Designing a minibinder against a bacterial response regulator

An arginine, with its long, positively charged side chain, stood out on one helix of our target, a short way along from a pair of histidines. That target was a two-component system response regulator protein from Enterobacterales, possibly just one domain of it.

The target sequence: MRRCVAGAARRRTAGAGSGGINPREREVFDLLVKGDSVKEIAFKLDLSHKTVHVHRANVLGKLQCHSTIELVHFALDHQLLTGH

The starting minibinder, 93 residues long: NKAEKYEKKKEKMEEEFKKMKKDYEKFFGSEGFKKKFEEGEKKFRKKANELILDPELTDEEYDEKFLDLLWDFDKELIKAAGNYEKLLEKLRQ

Predicted starting complex, target first:
């Protein structure tokens, strides 16, 4: 099973029917790549640990990643495209 | 059955650590990183085994604590790689 390689063509971004990271998931994504822990994210967003893990799992699943380093790499590739 | 459930958890733990090893080796190379990865892996495997053997955890509690553990391991690996600040800088640009 392929992970989140530079497969941007498989992305279902803005306007896609069911994909896409919602705003709360995007907040979790941003804090994840900054290196925040589950506890720090839960505190900053006023969420339970369980809820933060759900959002992380959704972000990982939607991007087909399984680790934080893959998310960081994905974010890096996305920044390099600049056509955001 | 409990024995099958524990064996499946252990198998999944091994798969997750193997995937993480591959990912980090891809980004940071294997030589300079290997020693730090092995030291960190020992520590987190010990904690993971403690979770697997804990009879008081529900499946949901186990899943949450295992995800916390993987998250902590992710952070330790990025930090050990020595390029963490450079990666963060690129994300800001």

Every structure here was predicted, and every change in binding was computed from those structures, not measured. In each round, a script made one or more replacements in the working design, meaning the best binder so far, and only improvements were carried forward.

1. We began with D23K, in the binder's first helix. The starting design could not be placed reliably on the target, so Asp23 had no contacts we could trust. The takeaway for D23K: predicted binding deteriorated. The lysine variant could not be placed either, leaving no structural explanation.

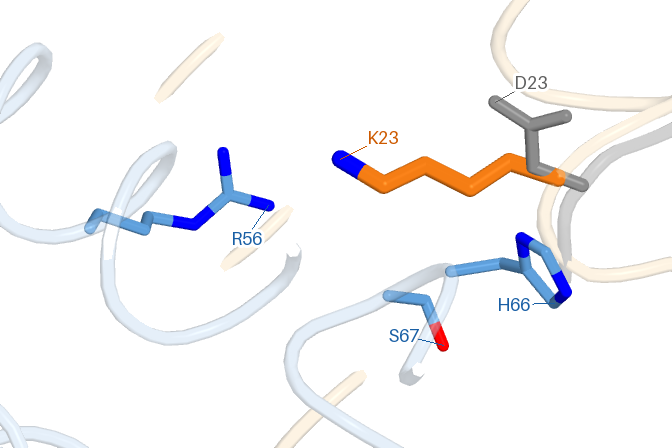
D23K near target Arg56, His66 and Ser67, with the old side chain in gray, the new one in orange and target residues in blue. These views use one predicted model apiece and draw its polar contacts as dashes; only those that persist from model to model count as bonds in the text.

2. Next came D74Q, in the third helix, where the partners of Asp74 were likewise unknown. The computed verdict: a loss. Glutamine removed a negative charge, but with the binder's position still uncertain, we could not say what that charge had been doing.

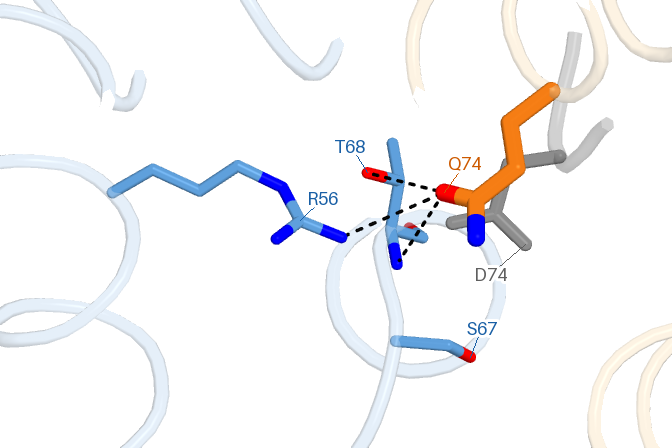
D74Q beside target Arg56, Ser67 and Thr68.

3. Y24T exchanged a first-helix tyrosine, also without assignable contacts, for a small, branched residue. In this variant, the modelled bond with the target was weaker than in the working design. No dependable arrangement emerged to tell us why.

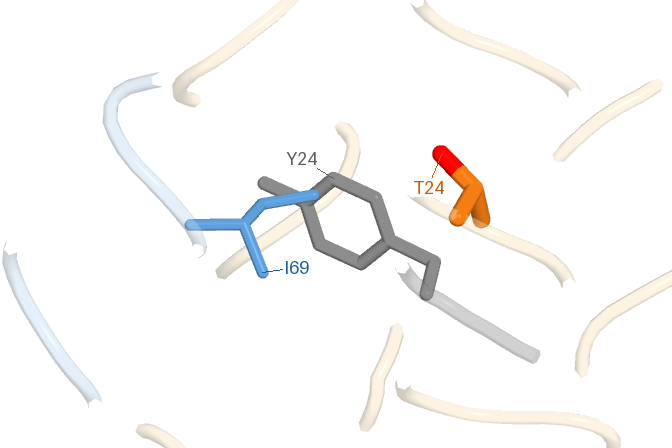
Y24T beside target Ile69.

4. D23G removed the side chain of Asp23, whose surroundings remained unresolved. This replacement was predicted to leave the binder better able to bind the target, and it entered the working design. A credible complex now appeared, with Gly23 just grazing target Ser67, Ile69 and Glu70. Since neither aspartate nor lysine had achieved this, the position probably needed room more than a particular charge.

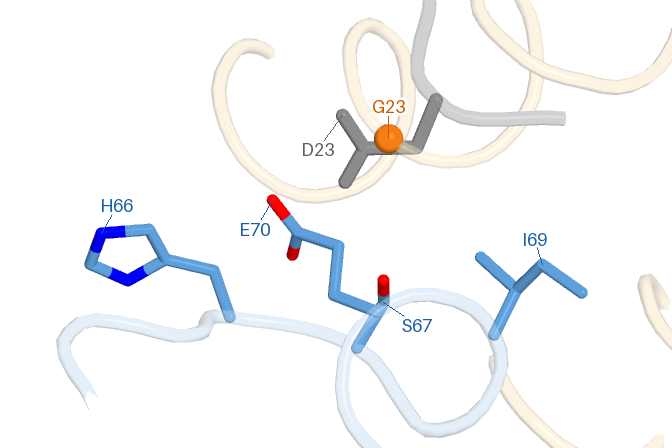
D23G with target His66, Ser67, Ile69 and Glu70.

5. D74V replaced an aspartate that now formed a salt bridge with target Arg56 and lay against target Thr68, making hydrogen bonds that included one to its backbone. When it came to D74V, predicted binding got worse. The complex lost its definition, plausibly because valine's side chain offered neither a charge nor a hydrogen-bond acceptor.

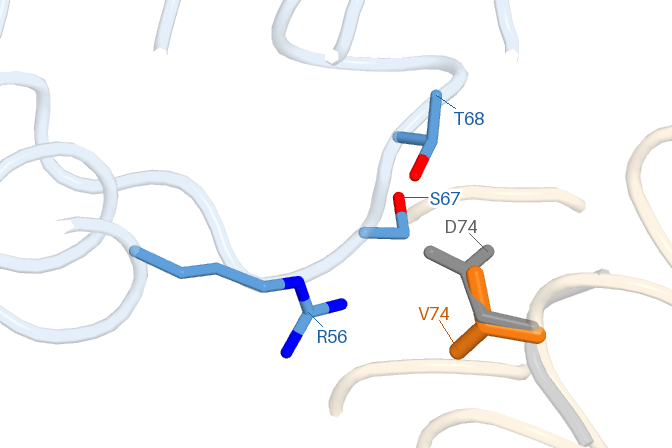
D74V with target Arg56, Ser67 and Thr68.

6. Y24L/Y84M/L91D changed three contacting residues. Tyr24 had rested on target Ser67 and Ile69, and Leu91 on target Val72 and Leu76. Tyr84 had covered target Val33 and Lys34, hydrogen-bonding to the Val33 backbone. The takeaway here: computed binding deteriorated. No reliable contacts remained. Losing two aromatic rings or putting a charge beside a hydrophobic patch could each have hurt, but this round did not separate them.

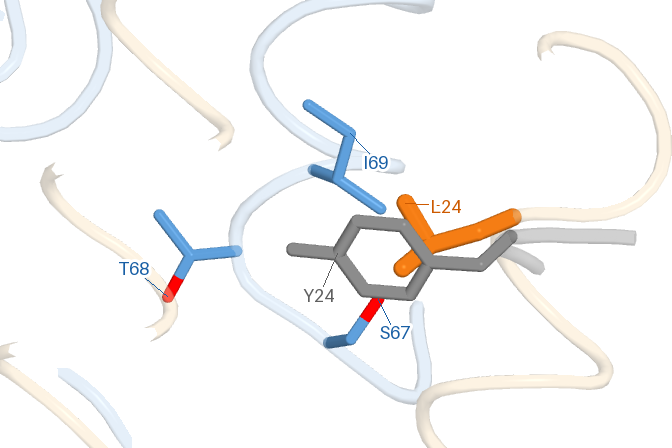
Y24L near target Ser67, Thr68 and Ile69.

7. Then came M20S/F27N/L91W. Met20 had brushed target His66 and Ser67, Phe27 had leaned on target Ile69 and His73, and Leu91 had met target Val72 and Leu76. The predicted verdict: a loss. The binder had no clear placement. Asparagine may have given up useful hydrophobic contact, or tryptophan may have crowded the interface, though neither was tested alone.

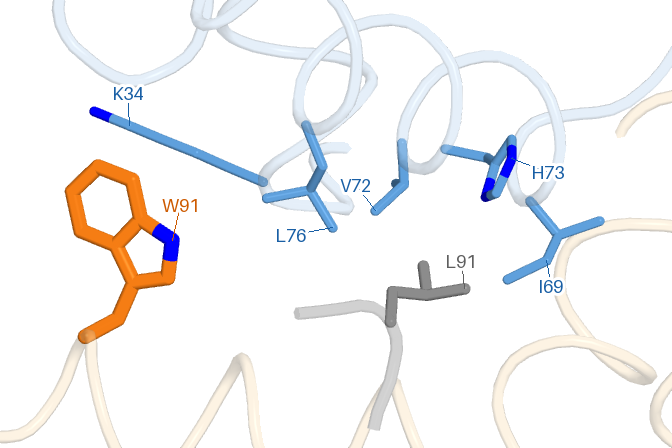
L91W with target Val72, His73 and Leu76 among its neighbors.

8. L67I/D68N/D74N altered the middle of the third helix. Leu67 had touched target His53, Asp68 had hydrogen-bonded to target His49 and His53, and Asp74 had engaged target Arg56 and Thr68. In this variant, the predicted association was far weaker than in the working design. It yielded no trustworthy complex. Asparagine resembles aspartate in shape but lacks its charge, so neutralizing both acids was a plausible cause, although isoleucine could have contributed.

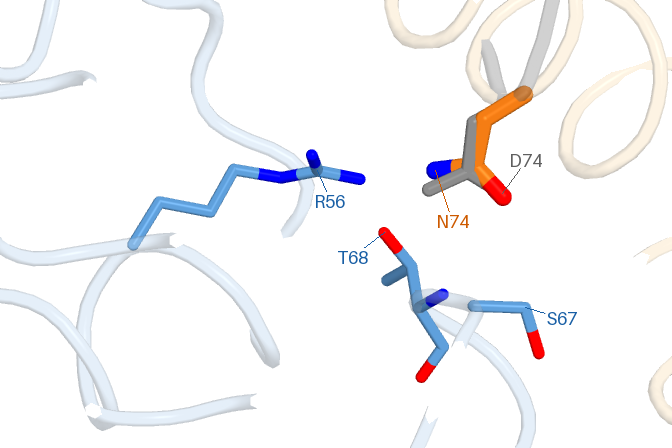
D74N beside target Arg56, Ser67 and Thr68.

9. R92W sat near the binder's C-terminus, where Arg92 had made no consistent contact with the target. The variant was expected to be less able to bind. Its position on the target became uncertain, and the old contacts did not explain why.

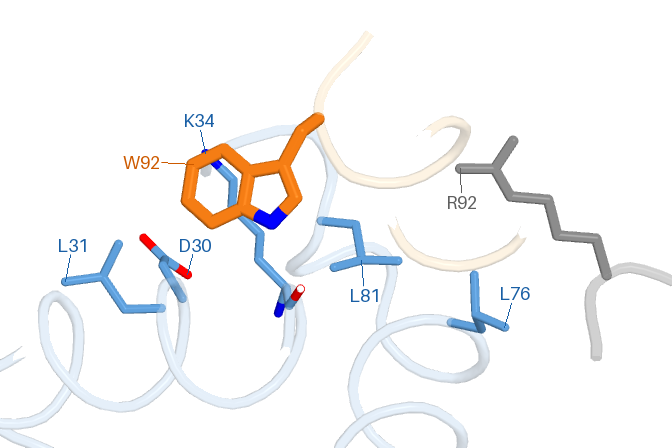
R92W with target Lys34, Leu76 and Leu81 among the residues shown.

10. L67Q put a polar amide where the binder's leucine had rested on target His53. When it came to L67Q, modelled binding stayed about where it was, so the working design kept leucine. Gln67 still met His53, and binder Lys75 gained a hydrogen bond to the backbone of target Gly35. Apparently this contact did not require leucine.

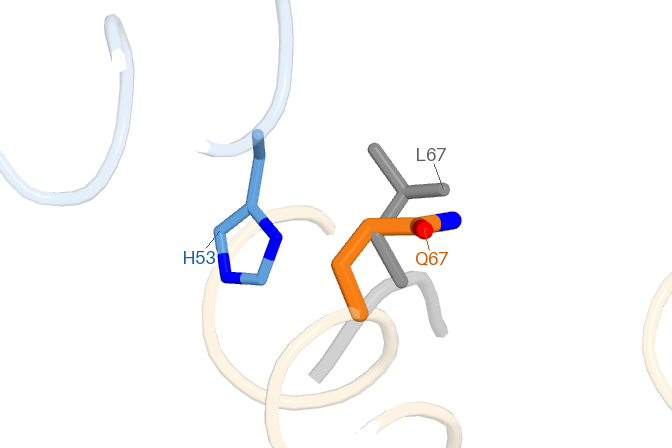
L67Q beside target His53.

11. Y84I removed the tyrosine that lay over target Val33 and Lys34 and bonded to the Val33 backbone. The takeaway for Y84I: predicted binding deteriorated. The binder could no longer be positioned with confidence. Isoleucine, like the methionine tried earlier, lacked both the ring and the hydroxyl, suggesting that one or both mattered at this stage.

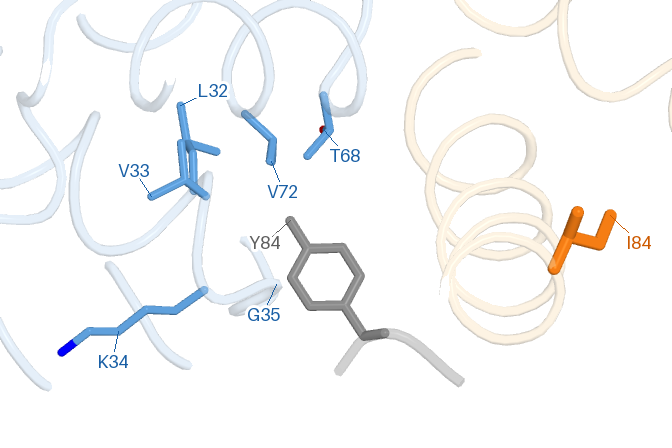
Y84I near target Val33, Lys34, Gly35 and Val72.

12. E64L/L67A/K75A made three replacements along the third helix. Glu64 had no regular partner on the target, Leu67 touched target His53, and Lys75 lay against target Ser37. The computed verdict: a large gain, and all three were carried forward. The binder shifted, with Leu64 against target Lys50, Ala67 against His53 and Ala75 against Gly35. Binder Asp68 and Ile78 reached target Val38 and Gly35, respectively, while binder Trp71 hydrogen-bonded to the backbone of target Asp36. In exchange, binder Tyr24 left target Ser67, and binder Asp74 lost its packing and backbone bond with target Thr68. The alanines may have allowed a closer fit while leucine added contact, but no single replacement could claim the credit.

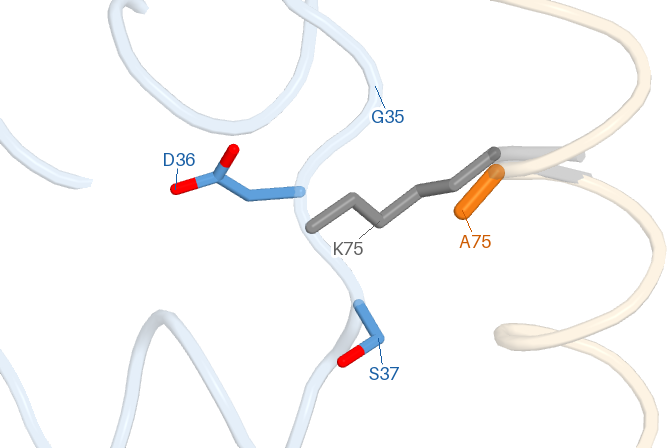
K75A beside target Gly35, Asp36 and Ser37.

13. D68Y/D74K/I78W followed. Asp68 had touched target Val38 and bonded to His49 and His53, while Asp74 had paired with target Arg56 and bonded to Thr68. Ile78 had nestled among target Gly35, Thr68, Ile69 and Val72. In this variant, the modelled bond was far weaker than in the working design. No convincing complex formed. Lysine facing arginine suggested repulsion, and two bulky rings suggested crowding, but their shares were unknown.

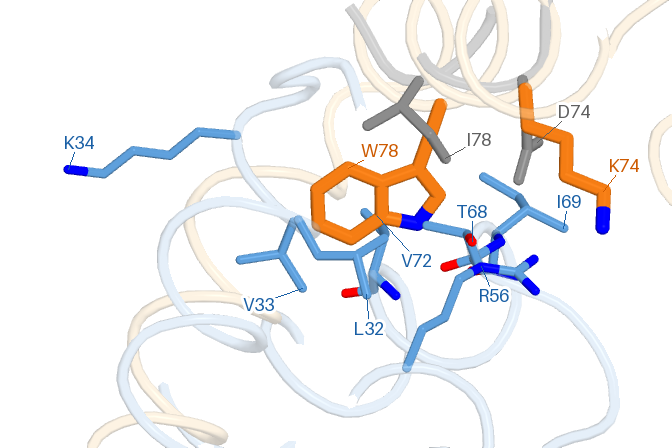
I78W and D74K with target Val33, Arg56, Thr68, Ile69 and Val72.

14. K19S shortened a first-helix lysine that had no persistent target contact. The variant was predicted to leave the binder about as able to bind as before, and it was not adopted. Serine found no partner either, consistent with a position outside the interface.

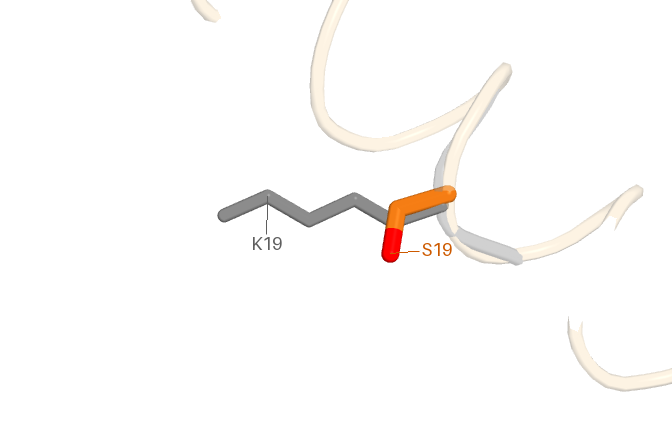
K19S, with no target residue close enough to be drawn.

15. W71V shrank a third-helix tryptophan that had touched target Leu32, Ser37, Val38, Ile41, Val52, His53 and Arg56 and bonded to the Asp36 backbone. When it came to W71V, predicted binding got better, and valine joined the working design. Val71 retained contact with target Val38, His53 and Arg56. Binder Asp72 now met target Ser37 and hydrogen-bonded to the Val38 backbone. Binder Asp74 traded its salt bridge and hydrogen bond for simple contact with target Thr68, which binder Ile78 no longer touched. Perhaps the smaller residue let the helix settle more comfortably, although with so much lost, the contacts alone did not explain the gain.

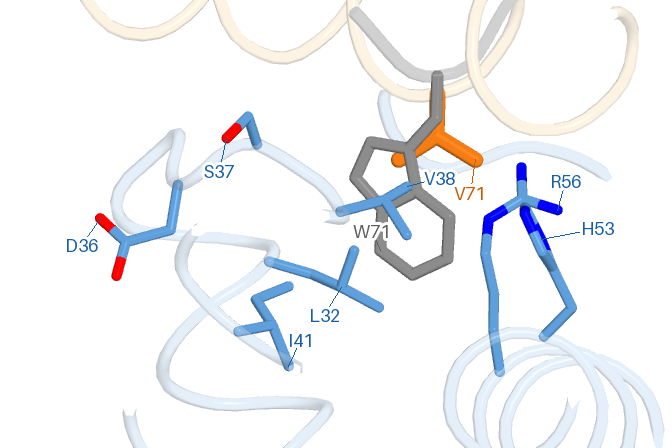
W71V among target Leu32, Asp36, Ser37, Val38, Ile41, His53 and Arg56.

16. D72I/D74S/Y84I replaced Asp72, which engaged target Ser37 and the Val38 backbone, Asp74, which lay on target Thr68, and Tyr84, by now resting on target Val72. The takeaway for this trio: computed binding deteriorated sharply. The binder moved, leaving Ile72 only skimming target Ser37 and Ile84 scarcely reaching target Val33 and Val72, while Ser74 met target Thr68 and Ile69. Binder Lys19 and Val71 picked up contacts, but binder Leu64, Asp68 and Val71 parted from target His49, Val38 and His53, respectively. The missing backbone bond and aromatic ring were both plausible contributors.

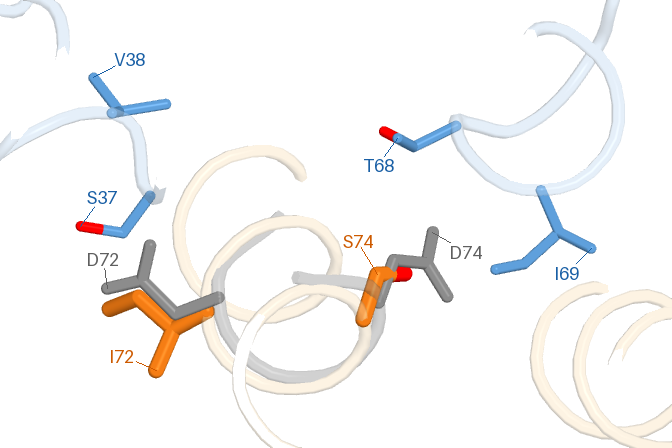
D74S and D72I with target Ser37, Val38, Thr68 and Ile69.

17. D72T changed only the aspartate that touched target Ser37 and bonded to the Val38 backbone. The predicted verdict: a loss. Thr72 made just glancing contact with Ser37, and the hydrogen bond disappeared. New contacts from binder Asp68 to target His49 and binder Ile78 to target Thr68 did not compensate. Isoleucine had lost the same bond, supporting the inference that aspartate suited this spot by accepting a hydrogen bond from the backbone.

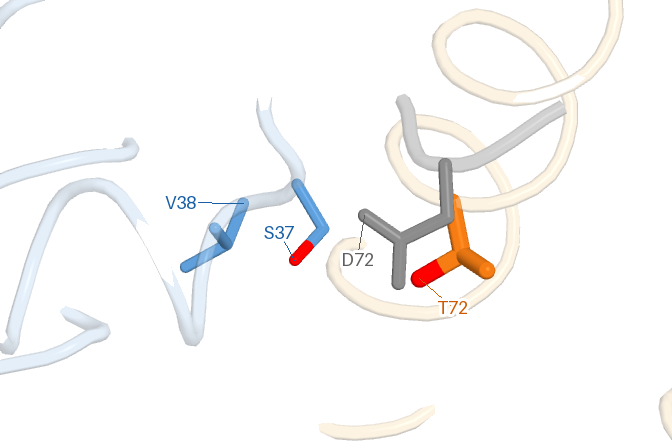
D72T beside target Ser37 and Val38.

18. M20F/G82H/E85R spanned the first and third helices. Met20 and Gly82 had no stable target contacts at this point, while Glu85 lay against target Leu76. In this variant, the modelled bond was stronger than in the working design, and all three replacements stayed. His82 hydrogen-bonded to the backbone of target Val33, Arg85 kept the Leu76 contact, and Phe20 found no lasting partner. Binder Asp74 recovered its salt bridge to target Arg56 and hydrogen bond to Thr68, and binder Asp68 settled against target His49. Meanwhile, binder Lys79 lost a salt bridge to target Glu40, and binder Leu88 left target Leu76. The added polar bonds may have outweighed these losses, though no replacement was isolated.

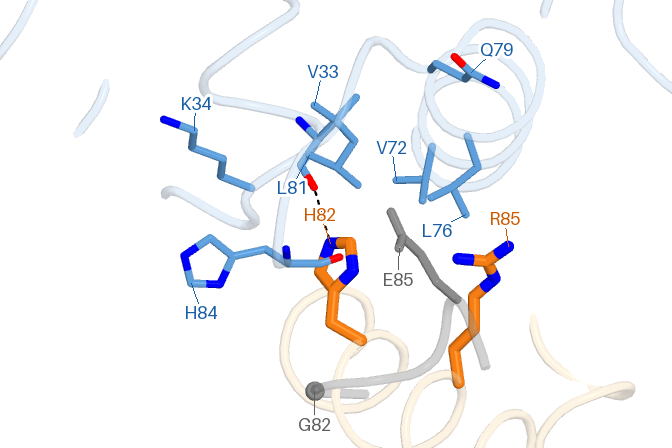
G82H and E85R near target Val33, Lys34, Val72 and Leu76.

The best design overall came from round 18 and carried M20F/D23G/E64L/L67A/W71V/K75A/G82H/E85R. It had a confidently modelled interface and was predicted to bind far better than the starting design.

Its sequence: NKAEKYEKKKEKMEEEFKKFKKGYEKFFGSEGFKKKFEEGEKKFRKKANELILDPELTDEEYDLKFADLLVDFDAELIKAAHNYRKLLEKLRQ

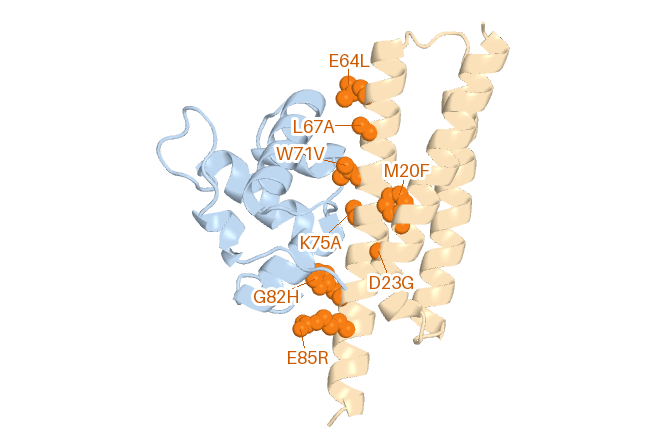
The whole final complex, with the target in pale blue, the binder in pale orange and side chains that differ from the start as orange spheres.

So what did this target want? The predictions favored an interface carried by the binder's third helix, with three aspartates supplying polar contacts: Asp68 for target His49 and His53, Asp72 for the backbone of target Val38, and Asp74 for target Arg56 and Thr68. Single replacements supported the choices at 72 and 74, whereas 68 was only changed in company.

Between those acids, the predictions favored compact nonpolar side chains: valine at 71 and, as part of a combination, alanines at 67 and 75 with leucine at 64. Binder Ile78 covered target Gly35, Thr68 and Val72, and binder His82, also introduced in a group, reached the backbone of target Val33. On the first helix, they favored glycine at 23 beside a tyrosine at 24 that rested on target Ile69.

The changes to avoid, by these predictions, were removing or reversing the three acidic charges, putting a charged side chain at 23, swapping the tyrosines at 24 or 84 for smaller residues, and placing tryptophan at 71 or 92. Tryptophan at 78 or 91 was also suspect, though tested only in combinations. On this surface, the predictions favored a good fit over sheer bulk.